The target was the death-on-curing protein of Bifidobacterium dolichotidis. Its site was a mostly helical surface, with a patch of methionines and isoleucines bordered by charged residues and a serine-bearing loop.

Target sequence: MIRVNYEEVLHIHDELIRRFGGSFGLRSESSLRAAVDQPYLSFEGKDLYPSIIDKAACLGFGIIQSHAFVDGNKRTGGMCAMMLLSINGISFSPDDQEWRDVLLLVASNKMNRDEFNKWLHAAVE

Starting minibinder: MPSEESTKIFVSLFIEVLLLIKAGKYDEGIRIIDKALKELKDKLTPQQRAKFRILLVEIEEKKS

Here is the predicted structure of the unmutated complex.
Amino acid sequence: MIRVNYEEVLHIHDELIRRFGGSFGLRSESSLRAAVDQPYLSFEGKDLYPSIIDKAACLGFGIIQSHAFVDGNKRTGGMCAMMLLSINGISFSPDDQEWRDVLLLVASNKMNRDEFNKWLHAAVE
Amino acid sequence: MPSEESTKIFVSLFIEVLLLIKAGKYDEGIRIIDKALKELKDKLTPQQRAKFRILLVEIEEKKS
């Protein structure tokens, strides 16, 4: 499977700030690296996030909740999840308003990791 | 290892295509992918070019 790496996430963030406004800045490199690496973790030979969809949900949720950037954590997490799905051949075309609402629920702690995972699985089918 | 310049070009164009797909502008997205694979070939890594080829398949599926 094809990954979205740390350097790509930094450039995705910079591009989104450049296109849509907000403040540049990374508060915590270590928090961002942890969020970017988490989808690919395994324990006792088993992936913690087995499917590409599980990994994309983990990536998006982790970046949003990391608060690693000064601004644009929600947008960056959403775009990284979309990119991970796309580069692995998974079609994802949610209603635009619903997608924005879901990302806001994640960012405001109203949708947890498991709920976002389930939502993403339903949206990809 | 991709350079900073190559990563910046890849990300900028890939995001633009994803946004065009969301707007239903598939032919514009295809033109950007063609630019990436033909005109900017030497500025992108083989892996980045492969990612654009995968995205092209996605657009063709949505276009039909």
């Amino acid at each position: 499977m094809i990954r979205v790496n740390y350097e790509e996430v930094l450039h995705i963030h910079d591009e989104l700030i450049r296109r849509f406004g907000g403040s540049f800045g990374l508060r915590s490199e270590s928090s961002l690296r942890a969020a970017v690496d988490q989808p690919y973790l395994s324990f006792e030979g088993k992936d913690l996030y087995p499917s590409i969809i599980d990994k994309a949900a983990c990536l998006g949720f982790g970046i949003i909740q990391s608060h690693a950037f000064v601004d644009g954590n929600k947008r960056t997490g959403g775009m990284c999840a979309m990119m991970l799905l796309s580069i692995n051949g998974i079609s994802f075309s949610p209603d635009d308003q619903e997608w924005r609402d879901v990302l806001l629920l994640v960012a405001s702690n109203k949708m947890n990791r498991d709920e976002f995972n389930k939502w993403l699985h339903a949206a990809v089918e | 290892m991709p350079s900073e310049e190559s990563t910046k070009i890849f990300v900028s164009l890939f995001i633009e295509v994803l946004l065009l797909i969301k707007a239903g502008k598939y032919d514009e997205g295809i033109r950007i992918i063609d630019k990436a694979l033909k005109e900017l070939k030497d500025k992108l890594t083989p892996q980045q070019r492969a990612k654009f080829r995968i995205l092209l398949v996605e657009i063709e599926e949505k276009k039909s």

The binder lay against this patch with its first helix and reached the loop with its third. All structures and effects on binding here came from prediction, not from laboratory tests. Each mutant was made from the best design so far, called the parent.

I15L/K51L changed an isoleucine resting on target I12, E15 and M79, and a lysine that touched target I2 and I87 and formed a salt bridge with target E8. Predicted affinity stood far below the parent's. The mutant could not be placed reliably, so the contacts offered no explanation.

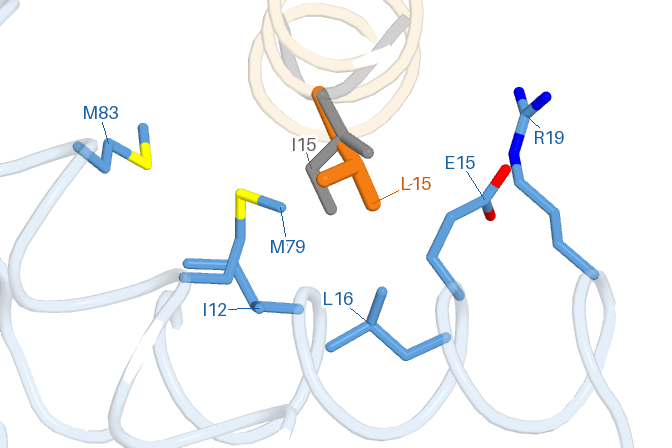
I15L near target I12, E15 and M79, with the old side chain gray, the new one orange and target residues blue. Here and below, any dashes link polar atoms that lie close in one sampled model; a bond that most other predictions lack is treated as absent in the text.

F14I/L18W altered two residues that shared target M83, with F14 also covering target S86 and I87. The change severely impaired modelled binding. The isoleucine only grazed target M83, while the tryptophan lay against target M79 and M82. Added bulk at 18 apparently could not replace the ring at 14.

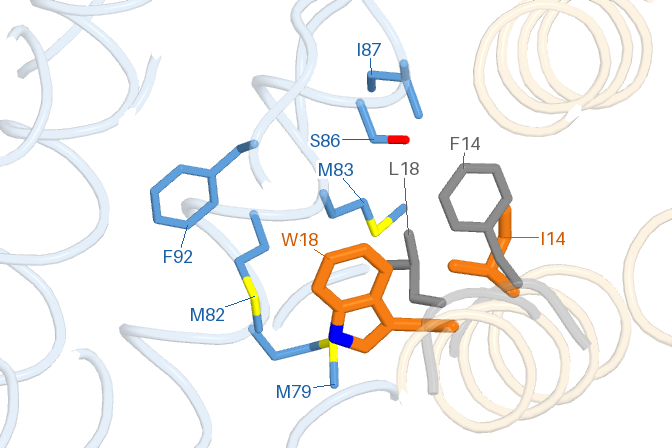
F14I/L18W beside target M79, M82, M83, S86 and I87.

E16D/K51Q replaced the salt-bridge partners of target R19 and E8, respectively. This mutant was predicted to bind less tightly than the parent. The aspartate kept its bridge, but the neutral glutamine could not, and other third-helix contacts with target S86 and I87 disappeared. Losing the charge may have loosened that helix.

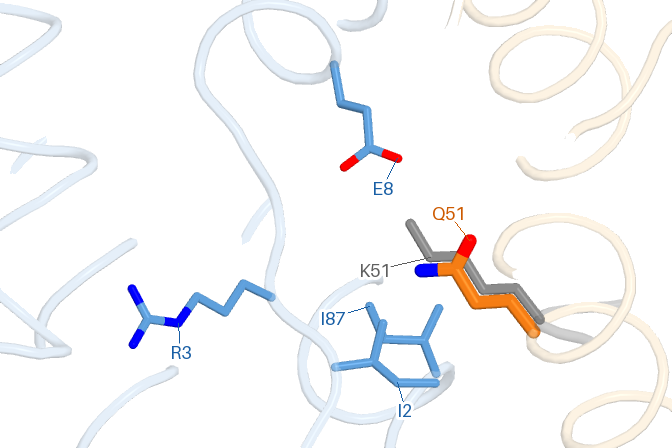
K51Q beside target I2, E8 and I87.

E4H/F10A changed a glutamate lying on target H11 and a phenylalanine that only brushed target E8 and M83. The binder ended up much weaker in the prediction. Although the histidine hydrogen-bonded to target H11, binder S12 lost its backbone bond to target R19 and binder F14 left target S86. Perhaps F10 had braced the binder's own structure.

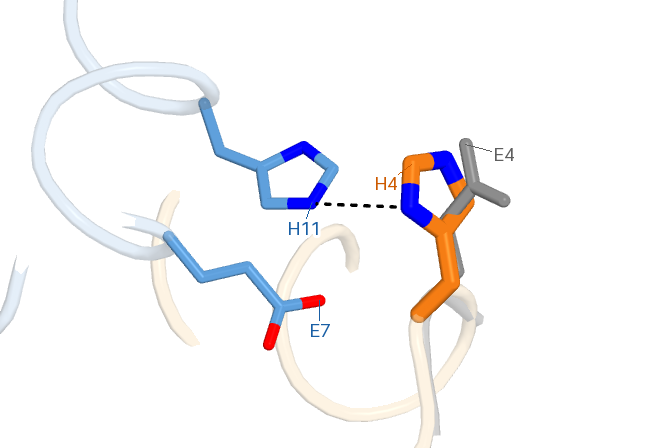
E4H beside target E7 and H11.

K22S/K62L removed two lysines, the first touching target M82 and pairing with target D96, the second hydrogen-bonding to target S91 and S93. Computed affinity stood above the parent's, and this mutant became the new parent. Both replacements made only faint contact, but binder L18 and L19 now reached target M79. Better hydrophobic packing may have outweighed polar bonds for which water competes.

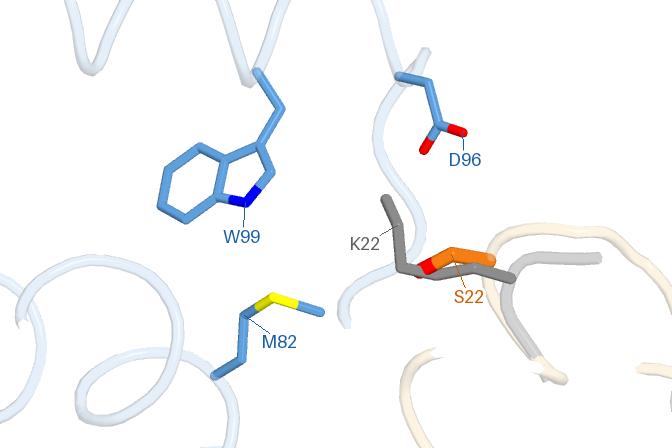
K22S near target M82, D96 and W99.

I15L/L18Q altered the isoleucine on target I12, E15 and M79 and the leucine spanning target M79, M82 and M83. Swapped into the parent, the pair sharply reduced predicted binding. L15 missed target I12, and Q18 retained only target M79. A polar amide probably suited the methionines poorly, and leucine's different branching may have added to the cost.

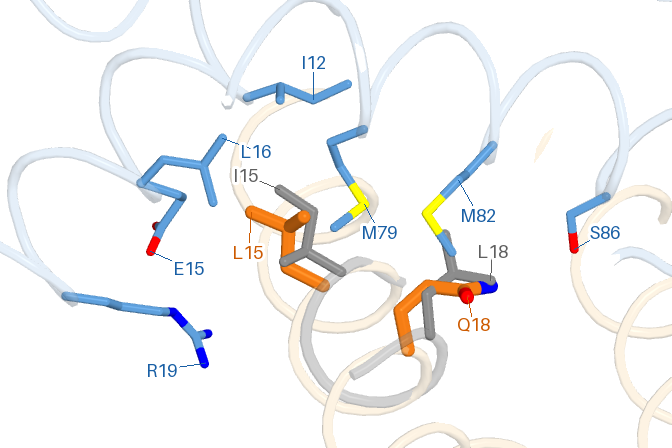
I15L/L18Q among target I12, E15, M79 and M82.

F14Q/I54V changed the ring covering target M83, S86 and I87, along with an isoleucine that also met target I87. The mutant was expected to bind far less tightly than the parent. No dependable arrangement emerged, so lost hydrophobic cover around target I87 remained only a plausible cause.

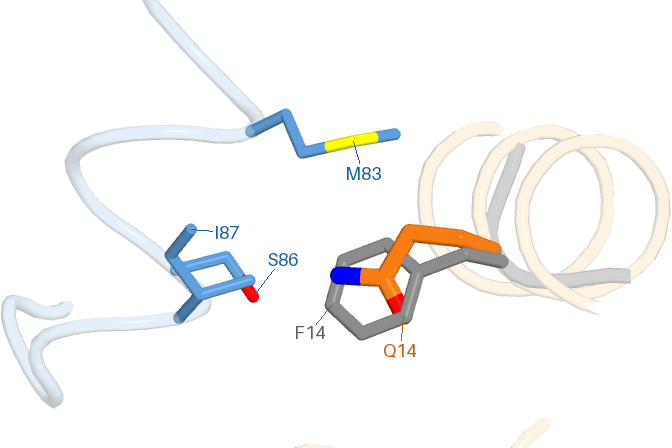
F14Q beside target M83, S86 and I87.

F14I/E16W replaced the same ring and the glutamate paired with target R19. The result was a much weaker predicted binder. I14 held only target M83, and W16 merely skimmed target R19, with no charge to offer it. Either the smaller hydrophobic footprint or the missing salt bridge could have been responsible.

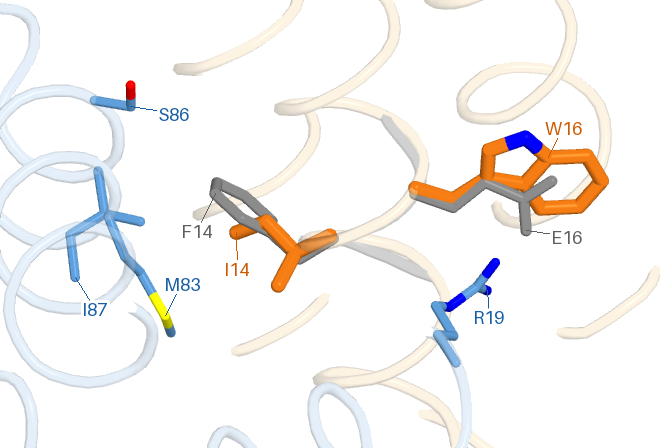
F14I/E16W near target R19, M83, S86 and I87.

F10N/E61L changed two residues in light contact, F10 with target E8 and M83, and E61 with target S91. Modelled affinity fell far below the parent's. N10 just brushed target E8, and L61 found no lasting partner. As in the mutant containing F10A, binder F14 lost target S86, suggesting that F10 helped position the ring one helical turn away.

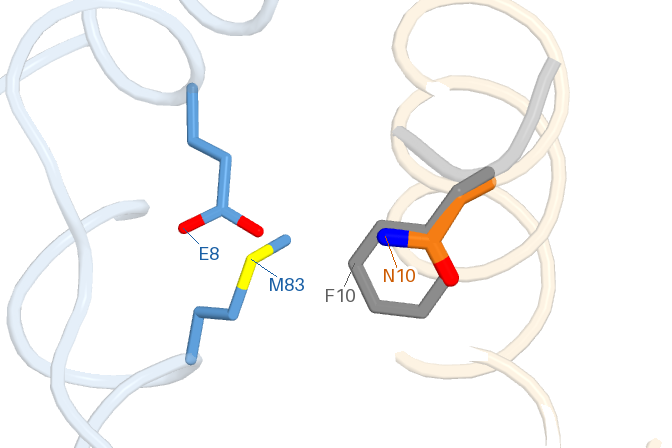
F10N beside target E8 and M83.

E4Q/S22N altered the glutamate on target H11 and the serine that grazed target M82 and D96. The change impaired computed binding. N22 gained a hydrogen bond to target D96, while Q4 kept little contact with target H11. The new bond seemingly did not repay the cost of one or both mutations.

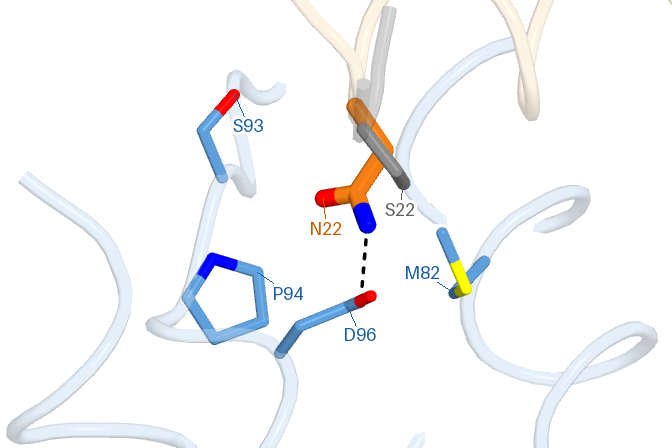
S22N near target M82 and D96.

E4M/E58S replaced that glutamate on target H11 and another that hydrogen-bonded to target S86. This mutant bound less tightly than the parent in the prediction. M4 only brushed target E7 and H11, and S58 was probably too short to hold target S86. New loop contacts from binder E61 and L62 did not appear to compensate.

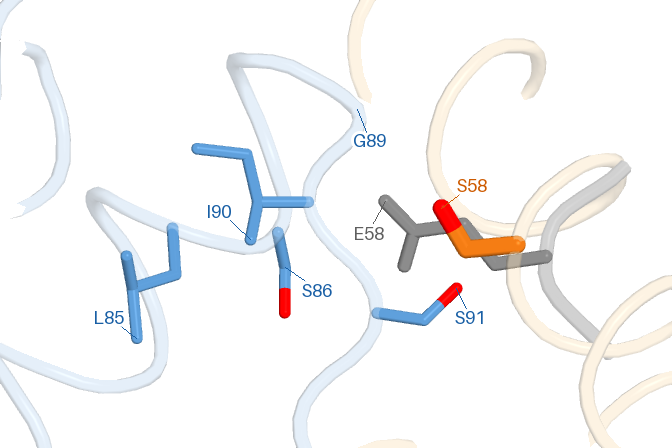
E58S beside target S86, G89, I90 and S91.

K8E/I15V changed a lysine that scarcely reached target H11 and the isoleucine on target I12, E15 and M79. The binder ended up stronger in the model and became the parent. Binder E8 settled against target H11, V15 kept target E15 and M79, and binder L19 gained target R19. Glutamate may have suited the histidine better, while valine preserved the beta-branching that leucine had lacked, but neither mutation was tested alone.

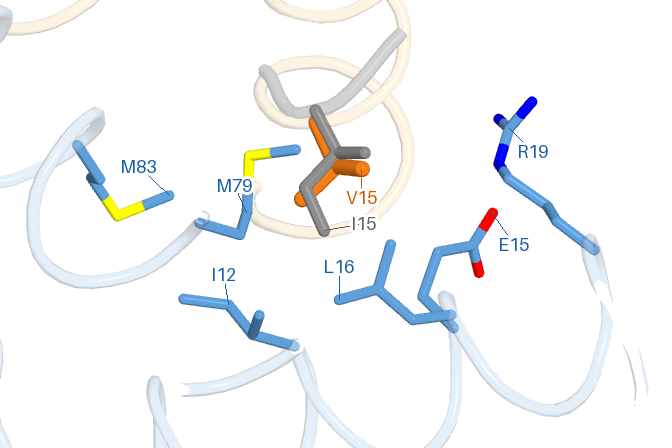
I15V among target I12, E15, R19 and M79.

T7E/S12H replaced a threonine lying on target E8 and H11 and a serine hydrogen-bonded to target E15. Predicted affinity stood far below the parent's. The binder shifted, its new glutamate only grazing target E7, its histidine finding no steady partner and its F14 leaving target M83. Larger side chains, one bringing negative charge toward the target's glutamates, probably displaced the helix.

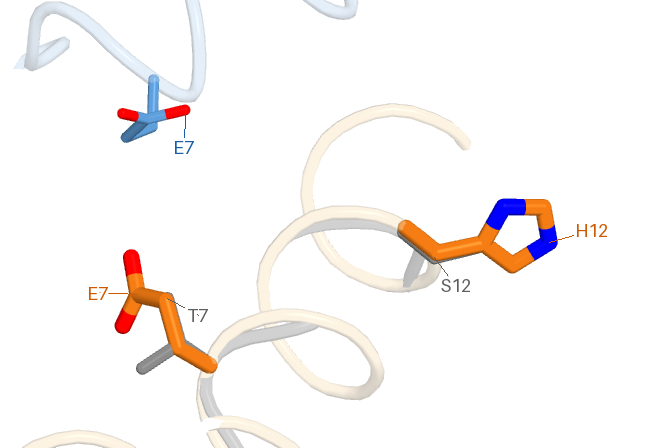
T7E/S12H near target E7, with the old binder laid onto the new pose.

V11T/L55F altered a valine nestled against target E8, H11 and I12 and a leucine that brushed target S86. Introduced into the parent, the pair weakened modelled binding. T11 kept the same partners and F55 rested on target S86, so these contacts did not explain the decline. Burying threonine's hydroxyl was one possible cost.

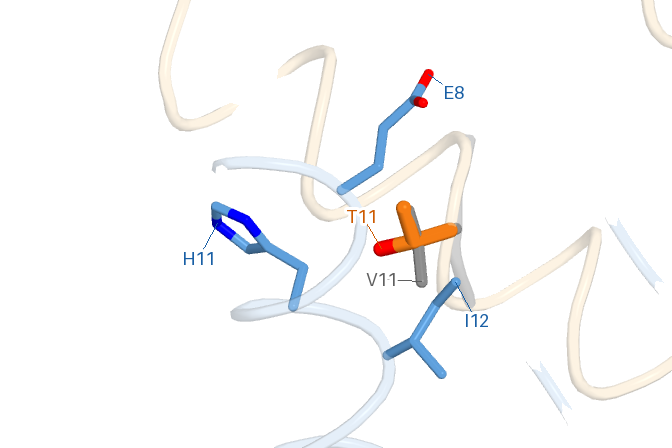
V11T beside target E8, H11 and I12.

I21V/E58Q changed an isoleucine with no steady target contact and a glutamate that by now hydrogen-bonded to target S86 and the backbone of target G89 and I90. The mutant was predicted to bind more tightly and was carried forward. V21 stayed out of contact, Q58 bonded to both the side chain and backbone of target S86, and binder L62 settled on target S93. An amide can donate a hydrogen bond to a backbone carbonyl, as a carboxylate cannot, which may explain the gain, though V21 could also have contributed.

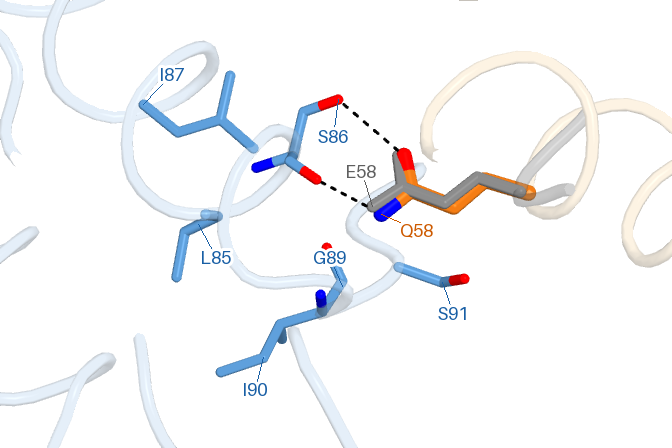
E58Q beside target S86, G89 and I90.

T7Q/L19D replaced the threonine on target E8 and H11 and a leucine against target R19, F20 and M79. The binder came out far weaker in the prediction. Q7 made only glancing contacts, D19 just reached target F20, and binder V11 lost target E8. A charge probably fitted the hydrophobic patch badly, and position 7 may again have been crowded.

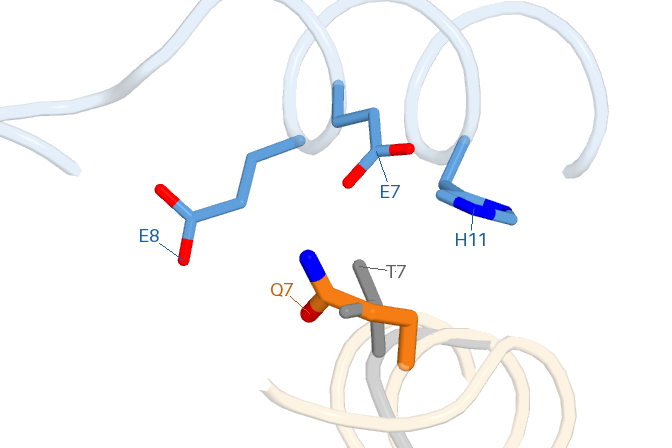
T7Q near target E7, E8 and H11.

L18K/E61L changed the leucine on target M79, M82 and M83 and the glutamate grazing target S91. Computed affinity stood below the parent's. K18 kept target M79 and M82 and hydrogen-bonded to target S86 but lost target M83, while L61 made no lasting contact. Lysine's hydrocarbon stem seemed only a partial substitute for leucine.

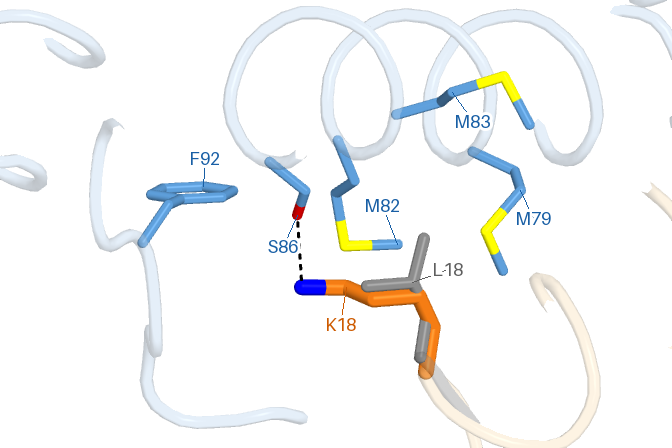
L18K among target M79, M82, M83 and S86.

The best design overall was the one reached with I21V/E58Q. It carried K8E/I15V/I21V/K22S/E58Q/K62L and was predicted to bind far better than the starting design, with a confidently modelled interface.

Final sequence: MPSEESTEIFVSLFVEVLLLVSAGKYDEGIRIIDKALKELKDKLTPQQRAKFRILLVQIEELKS

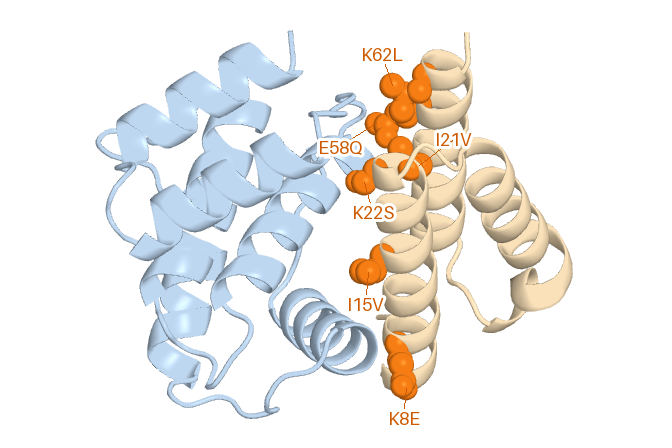
The final complex, with the target pale blue, the binder pale orange and side chains that differ from the start as orange spheres.

Because mutations came in pairs, the lessons for single positions are inferences. The predictions favored a hydrophobic face on the binder's first helix: valine at 11 against target I12, phenylalanine at 14 over target M83 and I87, a beta-branched residue at 15, and leucines at 18 and 19 on the target's methionines, with F10 as likely support. Around that face they favored small residues at 7 and 12, glutamates at 4 and 8 near target H11, an acid at 16 for target R19, and a small serine at 22. On the third helix they favored lysine at 51 for target E8, isoleucine at 54 for target I87, glutamine at 58 for target S86 and leucine at 62 for target S93. They argued against putting polar or charged groups into the hydrophobic face, removing the ring at 10 or 14, enlarging 7 and 12, or giving up the salt bridges to target E8 and R19.